# Reshaping a nanobody against RusA

The target is the crossover junction endodeoxyribonuclease RusA: MELKFTVHGEPKGKGRPRFNTKTGHAITPKDTVIYENLVRMEYLNQCGETKFPDDAMLDMRIKAYYTIPPSRPKKKKELMRAGIIRPTKKPDMDNCIKIIADALNKIAYHDDTQIVDCQVRKFYSDDPRVEVRILDIKSPVNK

The starting binder is a nanobody: QVQLVESGGGLVQPGRSLRLSCAASGYDTDDDVIAWYRQAPGKQRELVASIVGDEYTKYADSVKGRFTISRDNGKNTVYLQMNSLKPEDTAVYYCNVLFKDYWGQGTQVTVSS

This is the structural model for those sequences.
Amino acid sequence: MELKFTVHGEPKGKGRPRFNTKTGHAITPKDTVIYENLVRMEYLNQCGETKFPDDAMLDMRIKAYYTIPPSRPKKKKELMRAGIIRPTKKPDMDNCIKIIADALNKIAYHDDTQIVDCQVRKFYSDDPRVEVRILDIKSPVNK
Amino acid sequence: QVQLVESGGGLVQPGRSLRLSCAASGYDTDDDVIAWYRQAPGKQRELVASIVGDEYTKYADSVKGRFTISRDNGKNTVYLQMNSLKPEDTAVYYCNVLFKDYWGQGTQVTVSS
């Protein structure tokens, strides 16, 4: 089984709101609690109430897309869009994993101790977001 | 003591509008996901719209473009503006703090000629 969903908005940083524009397109999480609830809302809307079995071994894969700083030279921004220049800034990889995994406890799976493999990649984008993919790894003792 | 109170339901003709309110007391909902659900007779309860923070919103496909969820944090109240109502929108509408077992009594919306 494989589930995918996208959390729109800047990858989680401690409690820093981003002001939306008049379009209503942007997401403005104020703190960790709001972001975890946004993760849960996005999961429900995109994956429904689907839940992995309590004994499943899970592989969680995360792509975090950070805002391209507007002050950068045009050529550097193009390299960021192309994935050649990648972010070396907060939130750190471990914090990206932790906030997603914690938010989905009792929702996508019973407990994040079920996650036995994890991959996190950080990129820049004009569309800041976190893409999450969760896969059920076949048990070698499944008969 | 935590309460959610839905209001603003009623009987309206197709094509008309209603605005539902979900007022919370005893609990500050600013950081939570507030969701509107509806349940028609003989049908399962369905998620209609949800909001987190000031402006992050999601809608069921059946109501996109017709319904708008919004929040007034100063009043601890979430609204559902329902435009271009159809007979299929007839249901009891409930608000809920998502992933918490806390529900109001609901408000009836009936769309009939």

The site is mostly helical, running from target K30 to N45, with target H8 on a strand and I107 in a loop. Numbering is sequential along each chain, not an antibody scheme. All structures and binding changes here are computed, not measured.

Each design makes replacements in the incumbent, the best binder so far.

## V to I at position 52, Y to L at position 56

Problem: In the binder's CDR2 loop, V52 rests on target L38 and M41, and Y56 on target L38. Would this double variant bind less well than the incumbent?

Solution: Yes, it is predicted to bind less well. No reliable pose emerges. Both positions stay hydrophobic, so shape may be the trouble, but neither replacement can be singled out.

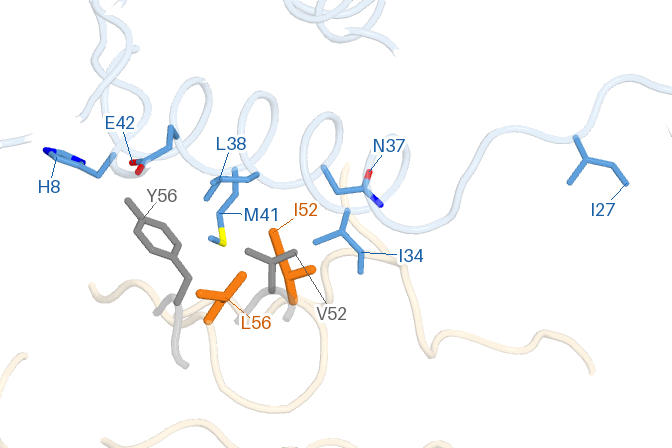
V to I at position 52 and Y to L at position 56, with old side chains gray, new ones orange, and target residues including L38 and M41 blue. Dashes in these pictures mark polar contacts in a single prediction; the description keeps to bonds found in a majority of the models.

## S to T at position 50, L to R at position 98

Problem: Binder S50 in CDR2 touches target M41, while binder L98 in CDR3 meets target L44. Do these replacements strengthen the binder's hold?

Solution: No, predicted binding gets weaker. The binder cannot be placed with confidence. Putting a charge beside a leucine is one plausible cost, and threonine's extra methyl could be another.

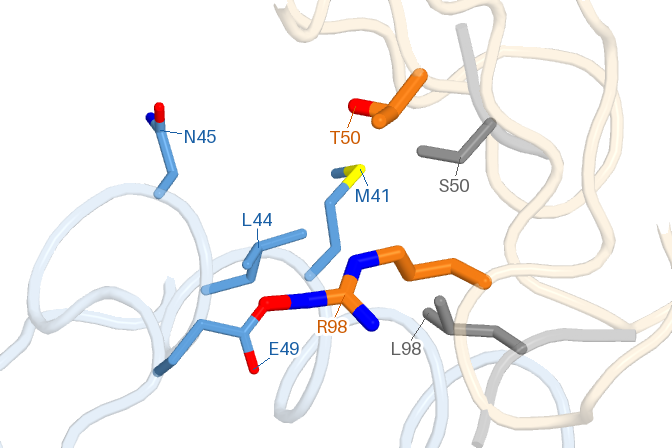
S to T at position 50 and L to R at position 98, near target M41 and L44.

## L to R at position 98

Problem: Binder L98 makes a leucine-to-leucine contact with target L44. Is arginine here, on its own, an upgrade?

Solution: No, a predicted downgrade. The pose is uncertain, but this replacement is enough to hurt, probably because a charged group makes a poor partner for target L44.

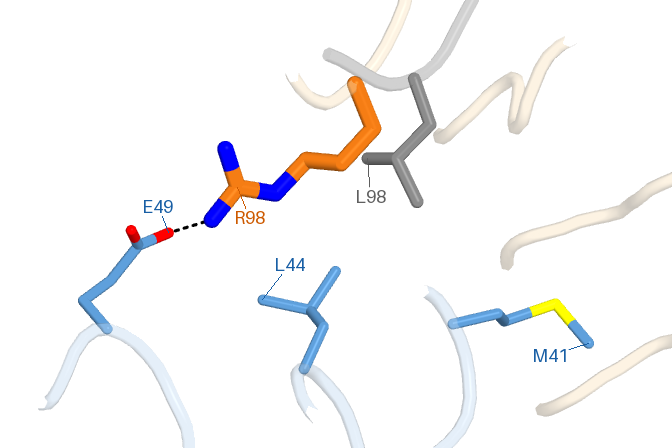
L to R at position 98, with target M41, L44 and E49.

## E to Y at position 55, Y to L at position 56

Problem: In CDR2, binder E55 has no steady partner, and binder Y56 leans on target L38. Is this a worse binder after both replacements?

Solution: Yes, it is predicted to bind worse, with no dependable pose. Both designs carrying L56 have lost ground, which hints that the aromatic ring matters, though neither isolates it.

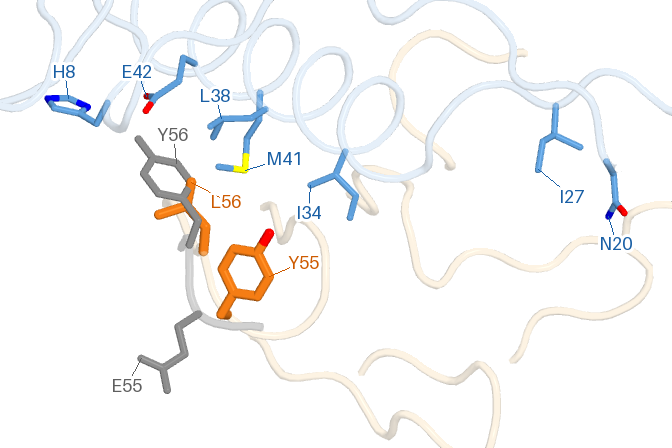
E to Y at position 55 and Y to L at position 56, near target I34 and L38.

## K to R at position 58, F to Y at position 99

Problem: Binder K58 in CDR2 lies against target M41 and N45 and forms a salt bridge with target E42. Binder F99 in CDR3 contacts target R40 and I107. If we replace both, do we lose affinity?

Solution: No, we gain predicted affinity, and this becomes the incumbent. Both new residues keep the old contacts, and binder Y56 now also reaches target I34. Arginine's broad charged tip may pair better with glutamate, or tyrosine's hydroxyl may suit the polar surroundings of target R40. The credit cannot be divided.

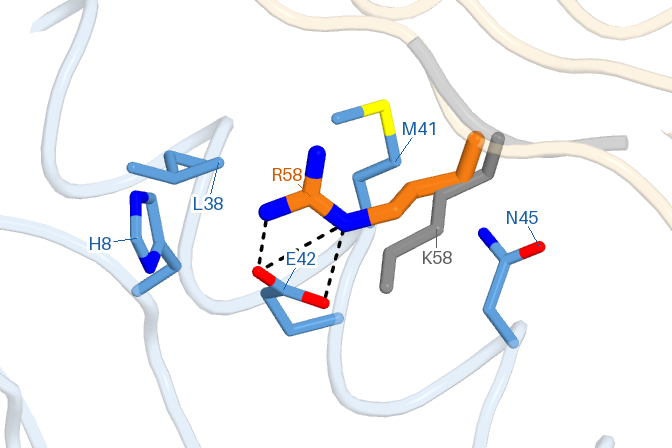
K to R at position 58, with target M41, E42 and N45.

## R to N at position 58

Problem: Binder R58 pairs with target E42 and lies along target M41 and N45. Would the asparagine variant bind less well than the incumbent?

Solution: Yes, far less well in the prediction, and no convincing pose is found. Short, neutral asparagine cannot form the salt bridge and probably gives up packing too.

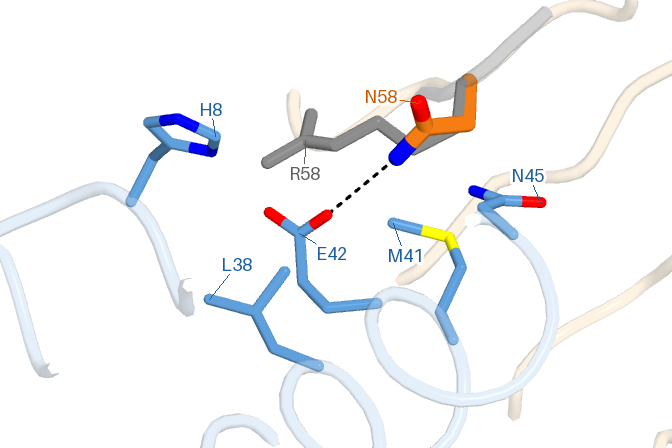
R to N at position 58, beside target M41, E42 and N45.

## D to N at position 32

Problem: Binder D32 in CDR1 only grazes target N37. Does asparagine strengthen the binder's hold?

Solution: No, predicted binding stays roughly where it was, and the incumbent remains. N32 grazes the same residue, while binder V52 loses a contact with target N37. The charge at position 32 seems to matter little.

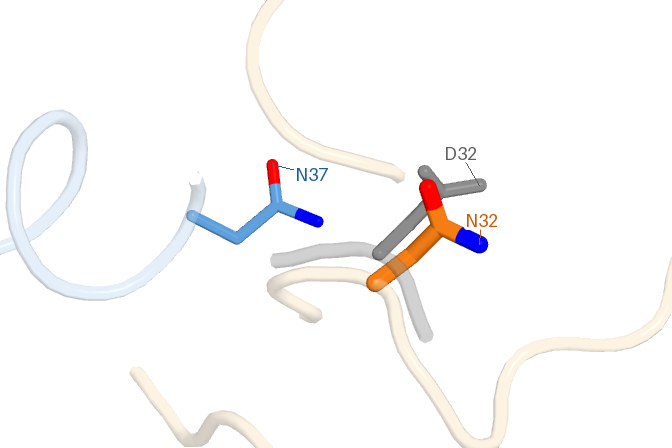
D to N at position 32, next to target N37.

## D to T at position 32, Y to G at position 56

Problem: Binder D32 brushes target N37, and binder Y56 covers target I34 and L38. Is this pair of replacements an upgrade?

Solution: No, a large predicted downgrade, without a trustworthy pose. Glycine has no side chain to cover those hydrophobic residues, making it the likelier cause, although threonine may contribute.

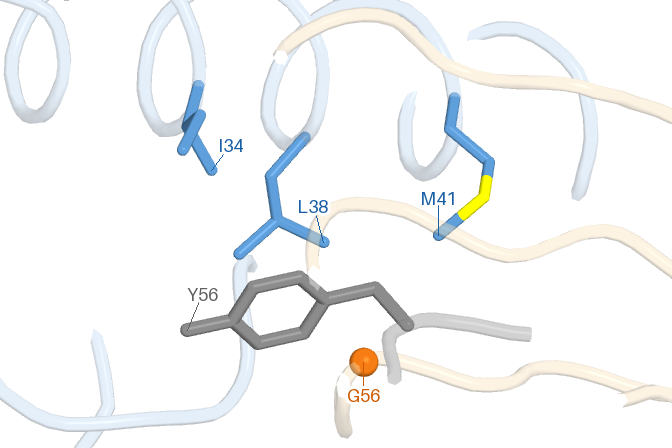
Y to G at position 56, with target I34, L38 and M41.

## V to I at position 33, R to Y at position 58

Problem: The binder's V33 in CDR1 sits against target N37 and M41, and its R58 bridges to target E42. Is the binder worse after these replacements?

Solution: Yes, it is predicted to bind far worse. Its placement is unresolved. Losing the positive charge is a likely reason, but this design alone cannot separate the two changes.

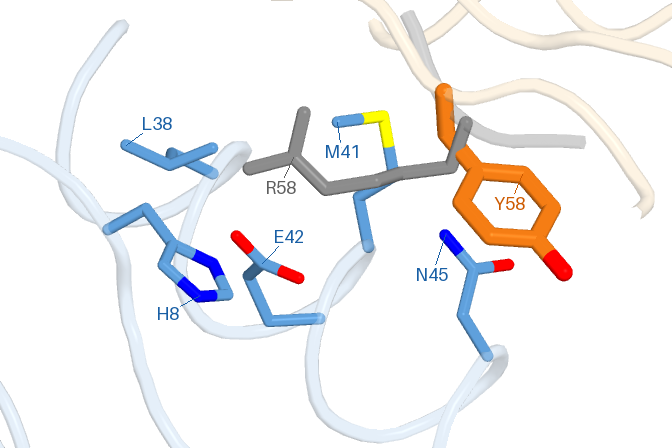
R to Y at position 58, near target M41, E42 and N45.

## Y to V at position 56, Y to W at position 59

Problem: Binder Y56 rests on target I34 and L38, while binder Y59, also in CDR2, just reaches target N45. If we replace both, do we lose affinity?

Solution: Yes, predicted affinity falls sharply, and no firm pose emerges. Valine may be too short to stand in for the ring, and the bulkier tryptophan may carry its own cost.

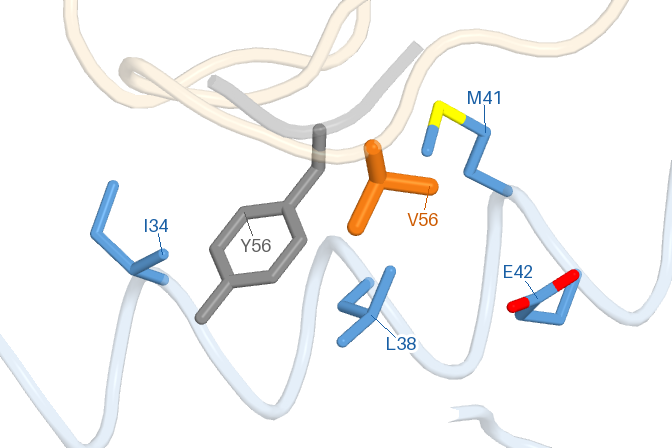
Y to V at position 56, laid onto the earlier design's pose beside target I34 and L38.

## R to Y at position 58

Problem: Binder R58 contacts target M41, E42 and N45. Would a variant with only this replacement bind less well than the incumbent?

Solution: Yes, it is expected to bind far less well, again without a reliable pose. Tyrosine alone could therefore account for the earlier loss alongside binder I33. A neutral ring seems a poor substitute for a flexible, positive side chain.

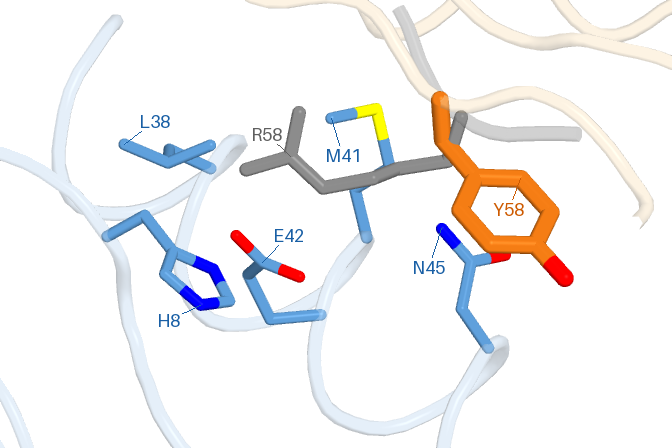
R to Y at position 58, with target H8, M41, E42 and N45.

## D to Q at position 32

Problem: Binder D32 makes only glancing contact with target N37. Does glutamine strengthen the binder's hold?

Solution: Yes, it strengthens predicted binding, and Q32 joins the incumbent. It lightly touches target V33 and N37, while binder D31 loses a salt bridge to target K30. Since asparagine made little difference, extra length may matter more than removing the charge, but these contacts do not explain the gain.

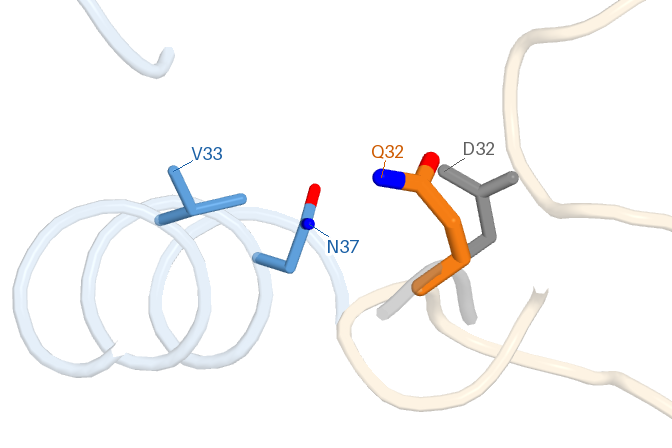
D to Q at position 32, with target V33 and N37.

## V to I at position 33, L to V at position 98

Problem: Binder V33 presses on target N37 and M41, and binder L98 on target L44. Is enlarging one while shrinking the other an upgrade?

Solution: Yes, a predicted upgrade, and both replacements carry forward. Binder I33 keeps its partners and adds target R40, whereas V98 only skims target L44. Isoleucine's extra carbon plausibly fills space against the helix, although neither change is tested alone.

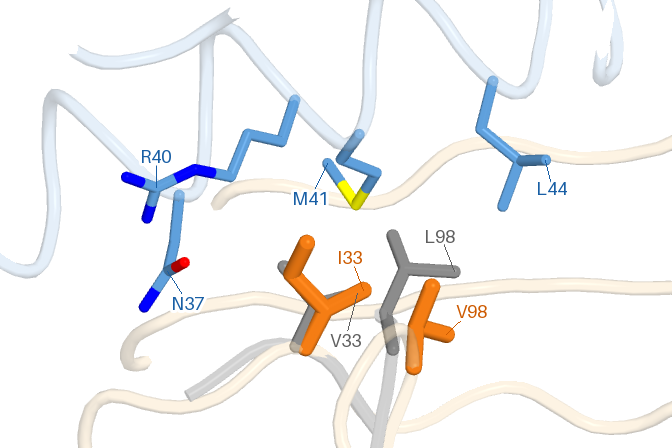
V to I at position 33 and L to V at position 98, with target N37, R40, M41 and L44.

## Y to L at position 99

Problem: Binder Y99 lies against target R40 and I107. Is the binder worse than the incumbent with leucine here?

Solution: Yes, it binds worse in the model. L99 keeps both partners, but the binder's framework L47 loses target L44, and binder S50 loses a hydrogen bond to target N45. Binder V52 gains contact with target I34. The ring may help set how the whole binder sits.

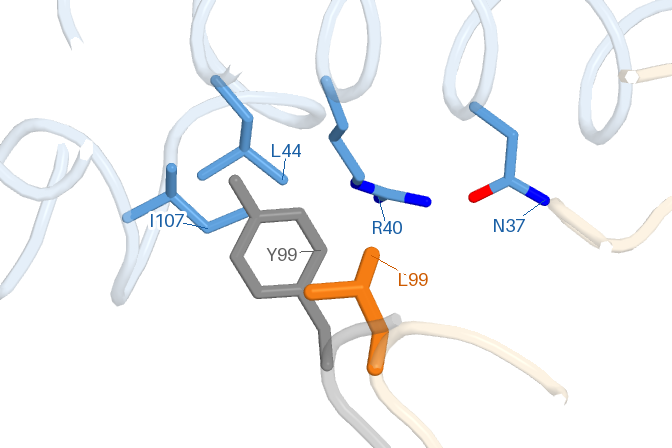
Y to L at position 99, near target R40, L44 and I107.

## R to G at position 58, Y to F at position 99

Problem: In this incumbent, R58 hydrogen-bonds to target H8, lies along target M41, E42 and N45, and keeps its salt bridge. Binder Y99 meets target R40 and I107. If we replace both, do we lose affinity?

Solution: Yes, computed affinity falls. F99 retains both partners, but G58 hardly reaches target M41 and N45. Losing arginine's interactions is the likelier cause, though it is not isolated here.

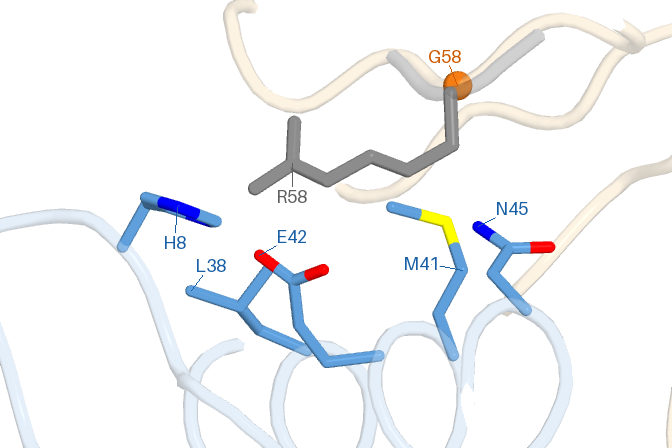
R to G at position 58, with target H8, M41, E42 and N45.

## I to R at position 33, Y to R at position 56

Problem: Binder I33 nestles among target N37, R40 and M41, and binder Y56 covers target I34 and L38. Would the double arginine variant bind less well?

Solution: Yes, far less well by prediction, with no credible pose. Both replacements bring charge to largely nonpolar contacts, and binder R33 might also repel target R40.

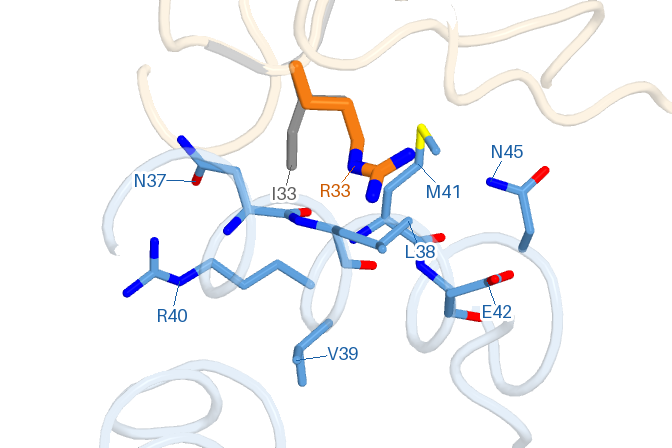
I to R at position 33, laid onto the earlier design's pose near target N37, R40 and M41.

## D to Y at position 31, Y to F at position 99

Problem: Binder D31 in CDR1 touches target K30, V33 and I34 and makes a backbone hydrogen bond with target N37. Binder Y99 contacts target R40 and I107. Do these replacements strengthen the hold?

Solution: No, predicted binding gets much weaker. Both new residues keep those contacts, but binder D30 loses its salt bridge to target K30. A bulky, neutral Y31 may unsettle this acidic loop, though the missing hydroxyl at position 99 could share the blame.

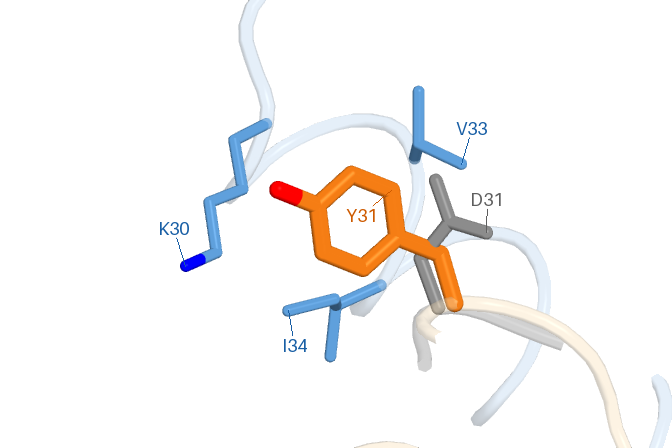
D to Y at position 31, with target K30, V33 and I34.

## R to V at position 58

Problem: Binder R58 engages target H8, M41, E42 and N45. Is valine an upgrade?

Solution: No, a large predicted downgrade. V58 still rests on target M41 and N45, but the links to target H8 and E42 vanish, as does binder S50's hydrogen bond to target N45. Packing alone seems insufficient. The contacts do not settle why the glycine design suffers less.

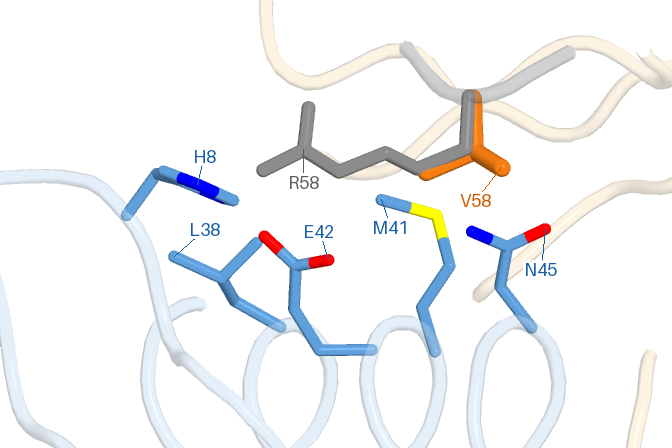
R to V at position 58, beside target H8, M41, E42 and N45.

## What RusA wants from a binder

The best design overall is: QVQLVESGGGLVQPGRSLRLSCAASGYDTDDQIIAWYRQAPGKQRELVASIVGDEYTRYADSVKGRFTISRDNGKNTVYLQMNSLKPEDTAVYYCNVVYKDYWGQGTQVTVSS

It carries D to Q at position 32, V to I at position 33, K to R at position 58, L to V at position 98 and F to Y at position 99. It is predicted to bind far better than the start, with moderate confidence in the modelled interface.

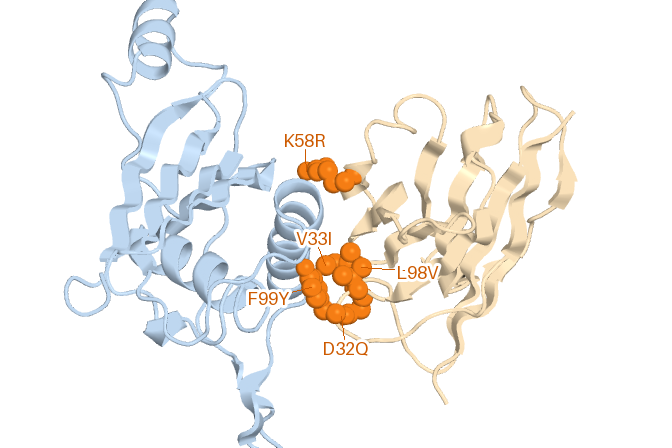
The final complex, with the target pale blue, the binder pale orange and side chains that differ from the start as orange spheres.

The predictions favor hydrophobic cover along the target helix. Binder I33 and V52 meet target M41, and binder Y56 covers target I34 and L38. Every design replacing Y56 fares worse, though always with another change present. Against target R40 and I107, an aromatic ring at binder position 99 is preferred to leucine.

They also favor complementary charges around that patch: a long, positive side chain at binder position 58 facing target E42, and probably the acidic binder pair D30 and D31 near target K30. At the rim, glutamine is the best residue tried at binder position 32, and a modest nonpolar side chain suits position 98.

The changes to avoid, on these predictions, are neutral residues at binder position 58, arginine beside target L44, and removing the rings at binder positions 56 and 99.